# A nanobody against a carboxymuconolactone decarboxylase-like protein

The surface this nanobody covers is formed mainly by helices and a loop near the target's N-terminus, and it mixes polar and hydrophobic side chains. The target is a carboxymuconolactone decarboxylase-like domain-containing protein, possibly just one domain of it.

Target sequence: MEKKIVQTAGRDMLGKFAPEFAHFNDDVLFGENWNNEDIDVKTRCMITVTAIMAQGLVGDALKHHIMNAKNHGVTQKEIAALITHVAFYAGWPKAWAVFNLAKEVYGEGGEDK

Starting nanobody: QLQLVESGGGLVQAGGSMRLSCAASGTIRLYWMGWHRQAPGKQRELVARISDDGTIYDDSVKGRFTISRDNTKNTVYLQMNSLKVEDTAVYYCAASPGKFDWGPFSFYYWGQGTQVTVSS

Structure prediction before any mutation:
């Protein structure tokens, strides 16, 4: 069953200050692109984690996208393989930092309580 | 994953009061919790939000609605007073993990919604 992604964070946080960016965020990026079925949501989550890791944005945004990936079926083995693979192309030190975030999301032993 | 179940909706006369509840399946202490509403033909929009940093209200409900939470019961409430016909909507409980943002990157967790109908 298809579940439509609904995002309101753009207008919730930037609706008054930057209404155009808020609209693009909520209605276009999430409402159209994240709901585009040419790439399923699990795969799109993995691509997004990859892109953010590669940019070096290792913080809450990346942690949240790792959480999105987990919630859409990306296993601990898959996220570990992703981080490892990307490290060869985007930098080994980044992988260490990203693994710390992944451990917070997936917990010890690979399955959350 | 965090699951959210709303309750307390229904039919109420204009000027009346209603309290919505949102029970979470796990701890909510570190989440940004919120209530959104969606009227027919409109987008789902923020009504109120609560976090460790405080509360935020849409201008249309300030002074009439109060959001609160009980972290020991993992429950968020929306007390709605002085209800108007234009408050009629499906009300959704929402959660966003983490305090900060890049916050717009995370999917919100949403409940199934509870209908609130305000009759004149």
């Amino acid at each position: 069953m298809e579940k439509k992604i609904v995002q309101t964070a753009g207008r919730d946080m930037l609706g008054k200050f930057a209404p155009e960016f808020a609209h693009f965020n909520d209605d276009v990026l999430f409402g159209e692109n994240w709901n585009n079925e040419d790439i399923d949501v699990k795969t799109r989550c993995m691509i997004t984690v990859t892109a953010i890791m590669a940019q070096g944005l290792v913080g809450d945004a990346l942690k949240h996208h790792i959480m999105n990936a987990k919630n859409h079926g990306v296993t601990q083995k898959e996220i570990a393989a992703l981080i490892t693979h990307v490290a060869f192309y985007a930098g080994w030190p980044k992988a260490w930092a990203v693994f710390n975030l992944a451990k917070e999301v997936y917990g010890e032993g690979g399955e959350d309580k | 994953q965090l699951q959210l179940v709303e309750s307390g909706g229904g039919l109420v006369q204009a000027g009346g009061s209603m309290r919505l509840s949102c029970a979470a399946s796990g701890t909510i202490r570190l989440y940004w919790m919120g209530w959104h509403r969606q009227a027919p033909g409109k987008q789902r929009e923020l009504v109120a939000r609560i976090s460790d940093d405080g509360t935020i209200y849409d201008d249309s409900v300030k002074g009439r609605f109060t959001i609160s939470r009980d972290n020991t019961k993992n429950t968020v409430y929306l007390q709605m007073n002085s209800l108007k016909v234009e408050d009629t909507a499906v009300y959704y409980c929402a959660a966003s993990p983490g305090k900060f943002d890049w916050g717009p990157f995370s999917f919100y967790y949403w409940g199934q919604g509870t209908q609130v109908t305000v009759s004149s």

All structures and effects on binding here are predictions, which may be mistaken. Each variant is built on the incumbent, the best design so far, and compared with it. Numbering is sequential along each chain, and edits lie in the binder's CDR3 loop unless noted.

## 1. F105V, F107W, Y108T

With F105V, F107W and Y108T, the variant underperforms the starting design in silico. Neither has a reliable placement on the target, so contacts cannot explain the loss.

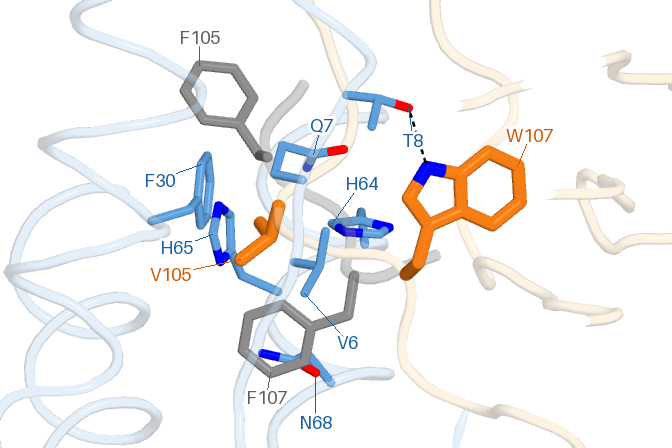
F107W and F105V near target F30, H65 and N68, with old side chains gray, new ones orange and target residues blue. In every panel, a dashed line is a polar contact in that particular model; some don't hold up in repeat predictions, and the text doesn't count them.

## 2. S106N

S106N ties with the start in silico and is not kept. The asparagine lies against target H64 and hydrogen-bonds to it, while its backbone bonds to target Q7. The start offers no dependable contacts for comparison.

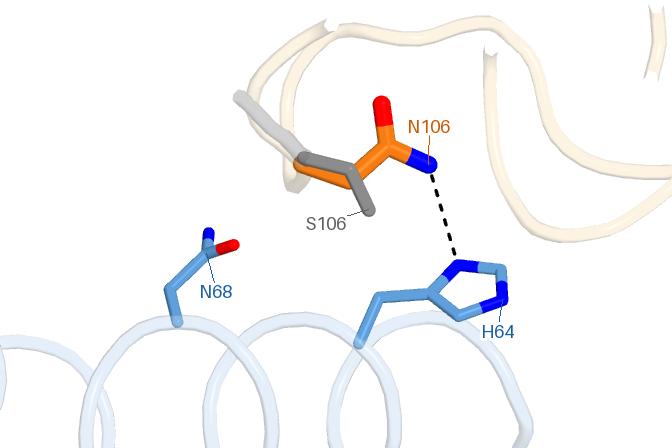
S106N beside target H64 and N68.

## 3. Y108F

Y108F makes no appreciable difference in silico. With or without the ring's hydroxyl, the binder's placement is uncertain, and the start remains the incumbent.

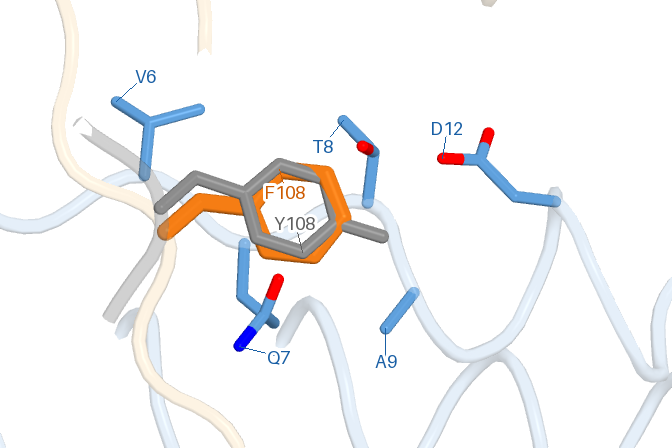
Y108F with target Q7, A9 and D12.

## 4. F107L

F107L outperforms the start in silico and is carried forward. The binder now takes a defined position, with the leucine against target F30 and N68. A smaller, branched hydrophobic side chain probably fits here more easily than a rigid ring.

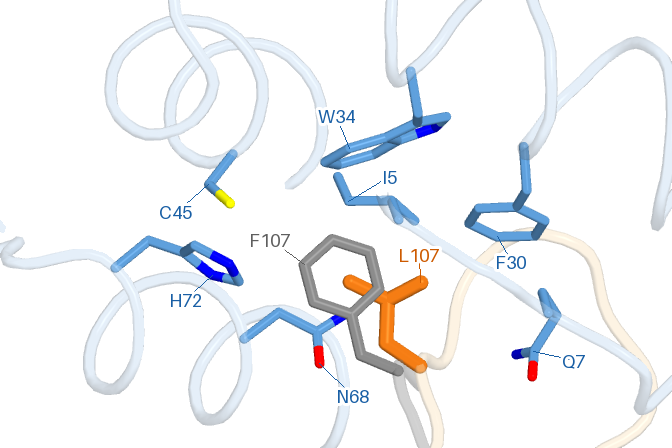
F107L among target F30, W34 and N68.

## 5. P97Q

The P97Q variant is level with the incumbent in silico, so proline stays. Proline touches target H64 and M67, whereas glutamine keeps only M67. A new contact between binder P104 and target M13 may offset the loss.

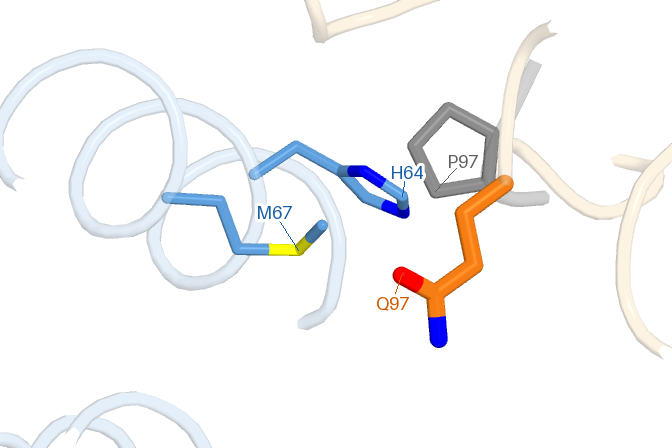
P97Q beside target H64 and M67.

## 6. L107Q

L107Q underperforms in silico. Leucine rests against target F30 and N68, but with glutamine the binder can no longer be placed reliably. The two side chains are similar in size, which suggests that this site needs hydrophobic character.

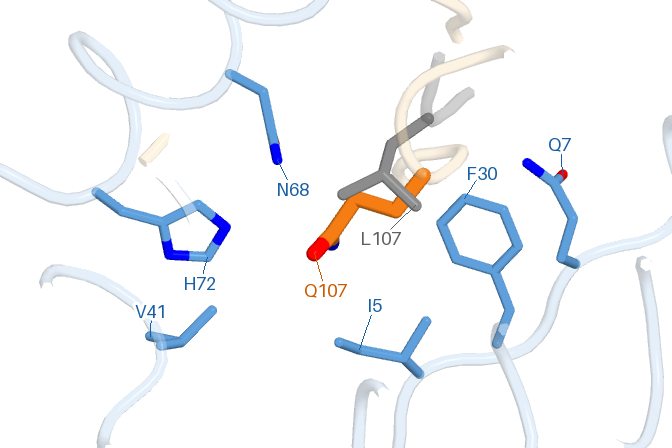
L107Q with target I5, F30 and N68.

## 7. F105W

In silico, F105W matches the incumbent and is not adopted. Both rings touch target A61 and H65, and the backbone bond to H65 persists. Tryptophan loses target I52 but adds a backbone bond to target N68, while binder F100 reaches target M13. These changes may roughly cancel.

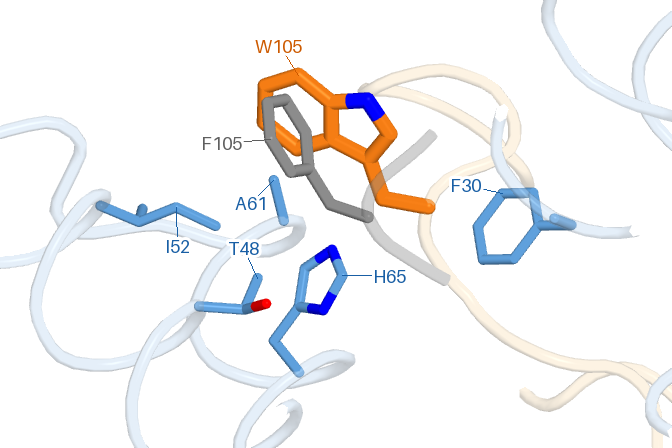
F105W near target I52, A61 and H65.

## 8. D101E

D101E leaves performance about the same in silico and is set aside. Aspartate touches target H64, while the longer glutamate finds no lasting partner, so that contact appears dispensable.

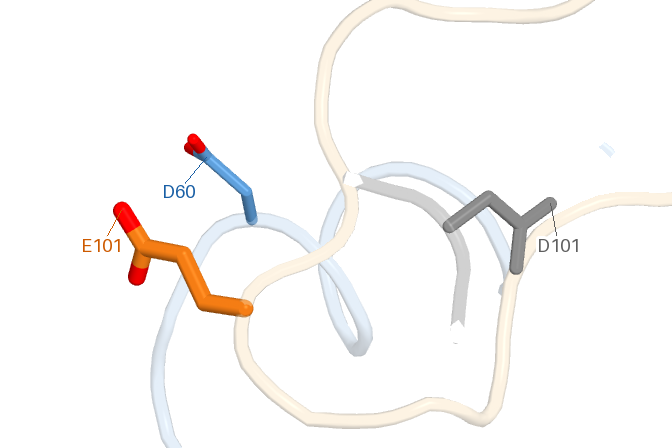
D101E near target D60, with the old binder overlaid on the new pose.

## 9. D101T, W102E, P104G

Together, D101T, W102E and P104G outperform the incumbent in silico, and all are kept. Where tryptophan has no stable contact, binder E102 touches and hydrogen-bonds to target H64, despite the nearby negative charge of target D60. Position 101 leaves H64 and only grazes target M13. Glycine gives up proline's packing against target L29 and F30 for glancing contacts, and binder F105 loses its backbone bond to target H65. The new hydrogen bond or a more flexible loop could account for the gain, but no edit is tested alone.

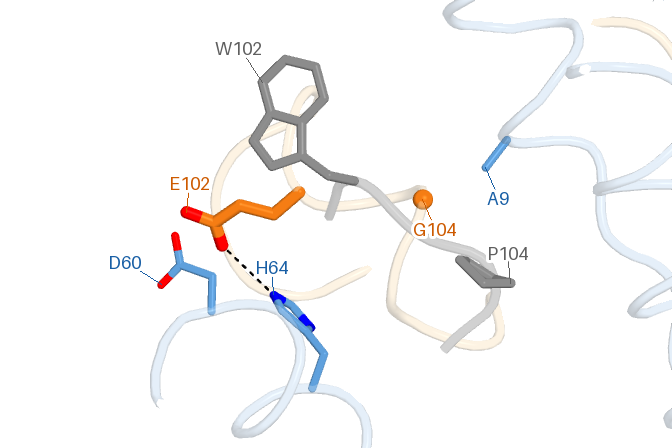
P104G and W102E with target A9, D60 and H64, the old binder overlaid on the new pose.

## 10. T101M, S106E, Y109T

The combination of T101M, S106E and Y109T underperforms in silico. Glutamate keeps the backbone bond to target Q7 but lacks serine's hydrogen bond to target H64. At 109, the short threonine loses tyrosine's packing and hydrogen bond with target N71. Either loss could matter, while position 101 still just brushes target M13.

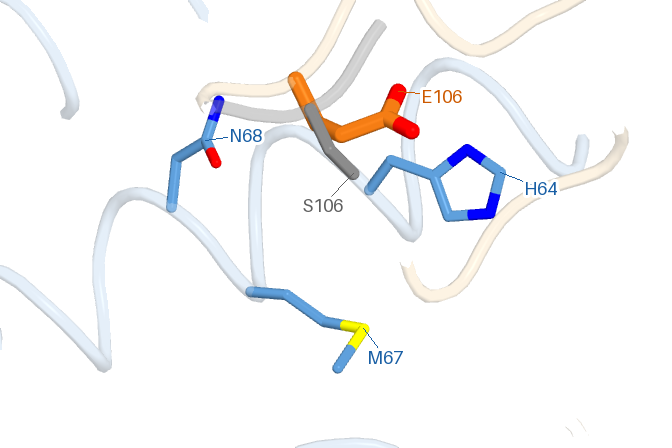
S106E beside target H64, M67 and N68.

## 11. F105Y, L107I, Y108D

F105Y, L107I and Y108D underperform by a wide margin in silico. In the incumbent, F105 meets target D60, A61 and H64, and L107 meets target F30, W34 and N68. Binder Y108 lies along target Q7 and A9 and hydrogen-bonds to target D12. An aspartate there might repel D12, but the variant's placement is too uncertain to show a cause.

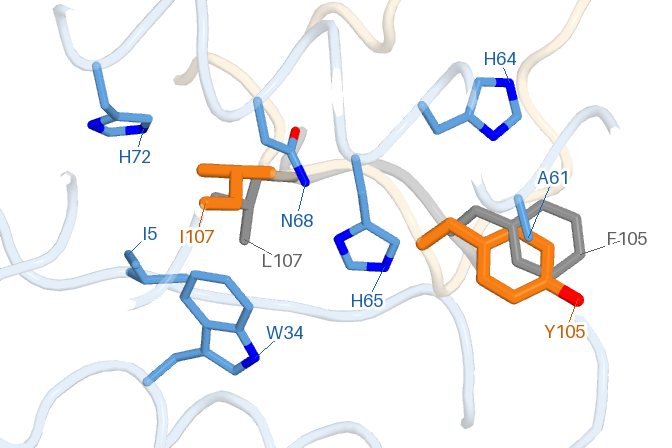
L107I and F105Y among target W34, A61, H64 and N68.

## 12. E102P, S106R, Y109W

A variant carrying E102P, S106R and Y109W heavily underperforms in silico. It replaces both side chains that hydrogen-bond to target H64, along with the tyrosine that bonds to target N71. Added bulk and a stiffer loop may also hurt, though there is no trustworthy pose to check.

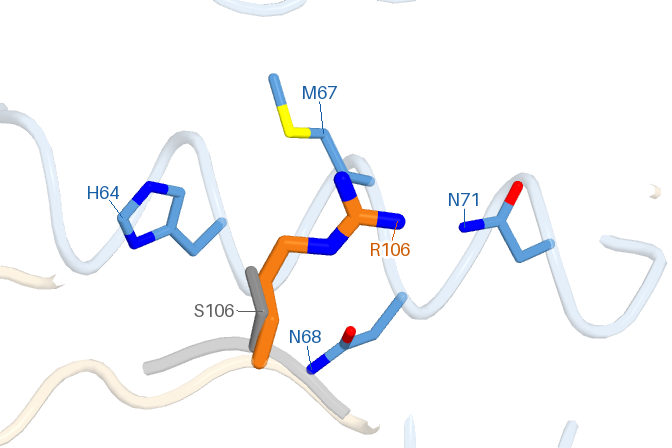
S106R with target H64, M67, N68 and N71.

## 13. F100N, L107E, Y108I

With F100N, L107E and Y108I, the design underperforms in silico. Glutamate leaves leucine's site at target F30, W34 and N68, instead touching target I5 and bonding to target H72. Asparagine loses the ring's contacts with target D12 and M13, and isoleucine keeps only target Q7. Binder Y31 and P97 gain contacts, while binder Q43, R44 and F105 lose some. Reduced hydrophobic packing is a plausible cause.

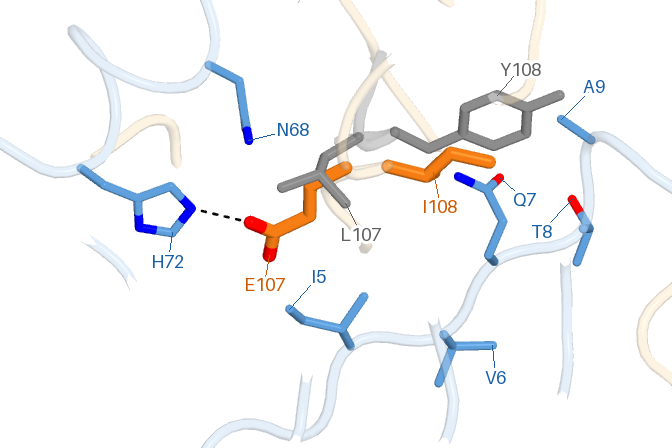
L107E and Y108I near target I5, Q7 and H72.

## 14. F100Y, F105V, L107V

F100Y, F105V and L107V jointly underperform in silico. Position 100 loses target D12, and position 105 loses target D60. Binder V107 touches target I5, F30 and N68 but misses W34, and neither valine keeps its backbone bond to N68. The shorter side chains may underfill the surface.

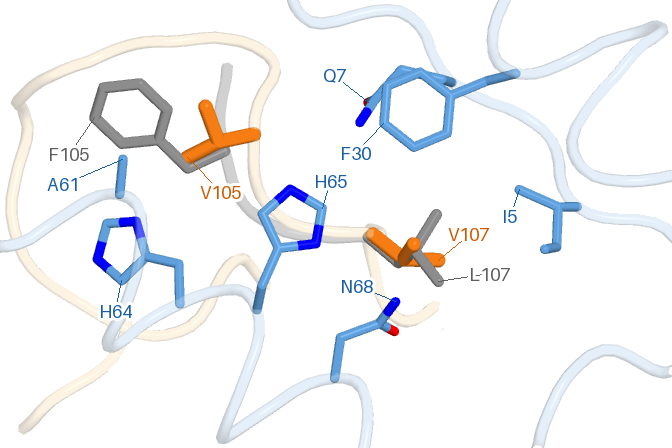
L107V and F105V with target F30, A61, H64 and N68.

## 15. G104L, S106A, L107F

In silico, the variant with G104L, S106A and L107F greatly underperforms. Leucine at 104 makes no lasting contact, and alanine cannot form serine's hydrogen bond to target H64. The ring at 107 reaches additional target residues, including V41 and C45, but the backbone bond to target N68 disappears. Touching more of the target need not mean fitting it better.

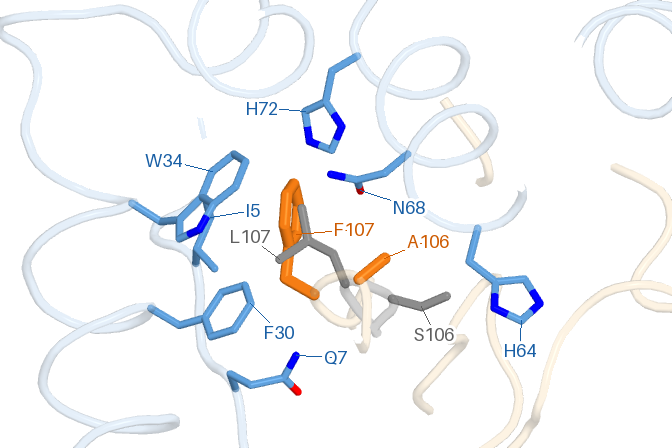
L107F and S106A among target F30, W34, H64 and N68.

## 16. G103V, F105M, S106L

Combining G103V, F105M and S106L gives a variant that underperforms in silico. Leucine adds contact with target M67 but forfeits the hydrogen bond to target H64. Methionine trades target D60 and H64 for H65, and valine, like glycine, only skims the surface. The lost bond or reduced loop flexibility may contribute.

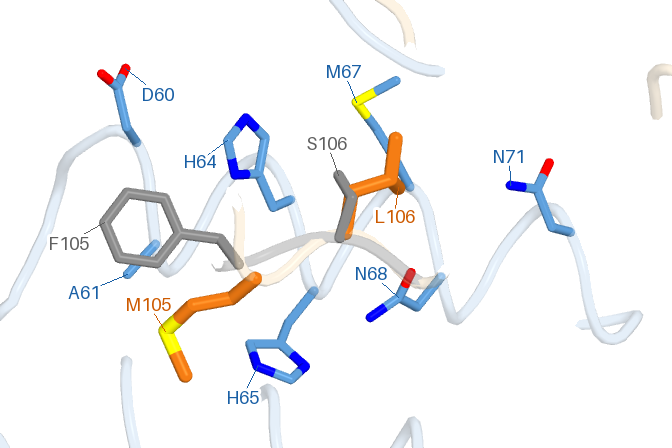
F105M and S106L near target A61, H64, H65 and M67.

## 17. S51D, F100P, F105N

S51D in CDR2, with F100P and F105N, outperforms in silico, making this variant the incumbent. The binder shifts on the target. In place of the ring's contacts with target D60, A61 and H64, asparagine hydrogen-bonds to target Q7 and N25 and lies against A9 and F30. Its backbone bond moves from target N68 to H65. Proline keeps target M13 but not D12, and position 51 has no stable contact before or after.

Elsewhere, binder L2 gains a backbone bond to target N71, binder Y31 meets target M67, and binder Q43 switches from target D27 to R11. Binder H36 and R44 lose their contacts with the target's N-terminal loop. Asparagine's amide, both donor and acceptor, seems well suited to its new partners, but the gain cannot be assigned to one edit.

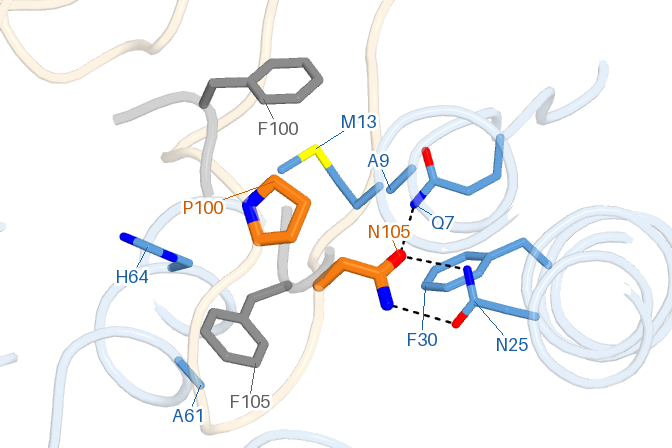
F105N and F100P with target Q7, M13, N25 and F30.

## 18. Y31I, G103D, Y109E

Y31I in CDR1, with G103D and Y109E, underperforms severely in silico. Binder Y109 hydrogen-bonds to target N68, N71 and H72, whereas glutamate merely grazes the last two. Isoleucine loses target M67, although binder I28 picks it up. Aspartate gains a hydrogen bond to target H64, but the bonds from binder L2 to target N71 and from binder N105 to target Q7 vanish. The losses probably outweigh the new contacts.

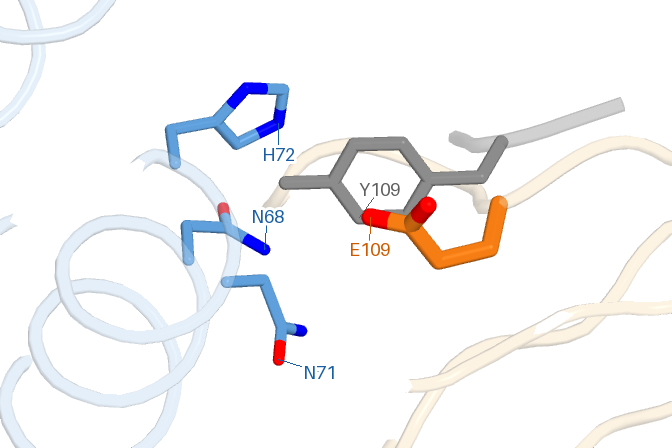
Y109E beside target N68, N71 and H72.

## The final design and what the target wants

Variant 17 is the best overall and far outperforms the start in silico. It carries S51D, F100P, D101T, W102E, P104G, F105N and F107L, and its interface is predicted with moderate confidence.

Final nanobody: QLQLVESGGGLVQAGGSMRLSCAASGTIRLYWMGWHRQAPGKQRELVARIDDDGTIYDDSVKGRFTISRDNTKNTVYLQMNSLKVEDTAVYYCAASPGKPTEGGNSLYYWGQGTQVTVSS

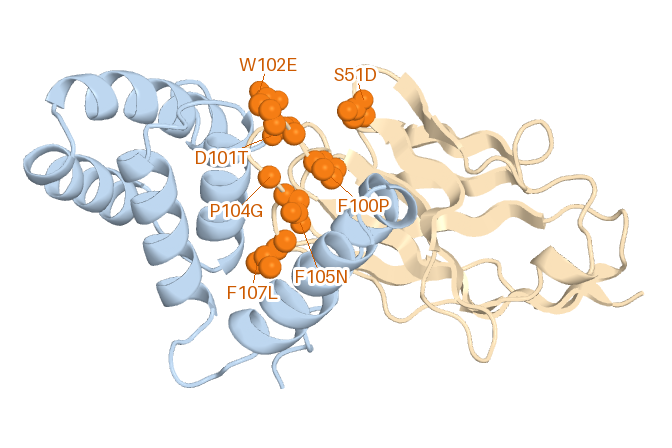
The final complex, with the target pale blue, the binder pale orange and side chains that differ from the start as orange spheres.

The predictions favor an interface carried by binder positions 105 to 109. The clearest preference, supported by single edits, is a medium-sized hydrophobic leucine at 107, against target I5, F30, W34 and N68.

Other preferences rest mostly on combined edits. The modelled interface uses a small amide at 105 for target Q7 and N25, and a small polar residue at 106 beside target H64. It places a tyrosine ring at 108 along target Q7 and A9, and another at 109 that bonds to target N68, N71 and H72. Around this core, binder L30, Y31 and P97 cover target M67, and framework W110 holds target V6 and T8.

The predictions argue against aromatic or polar side chains at 107. More tentatively, they disfavor valine, isoleucine or a charge there, bulky residues at 106, replacing the glycines at 103 and 104, removing the ring at 108, and giving up the tyrosine at 109.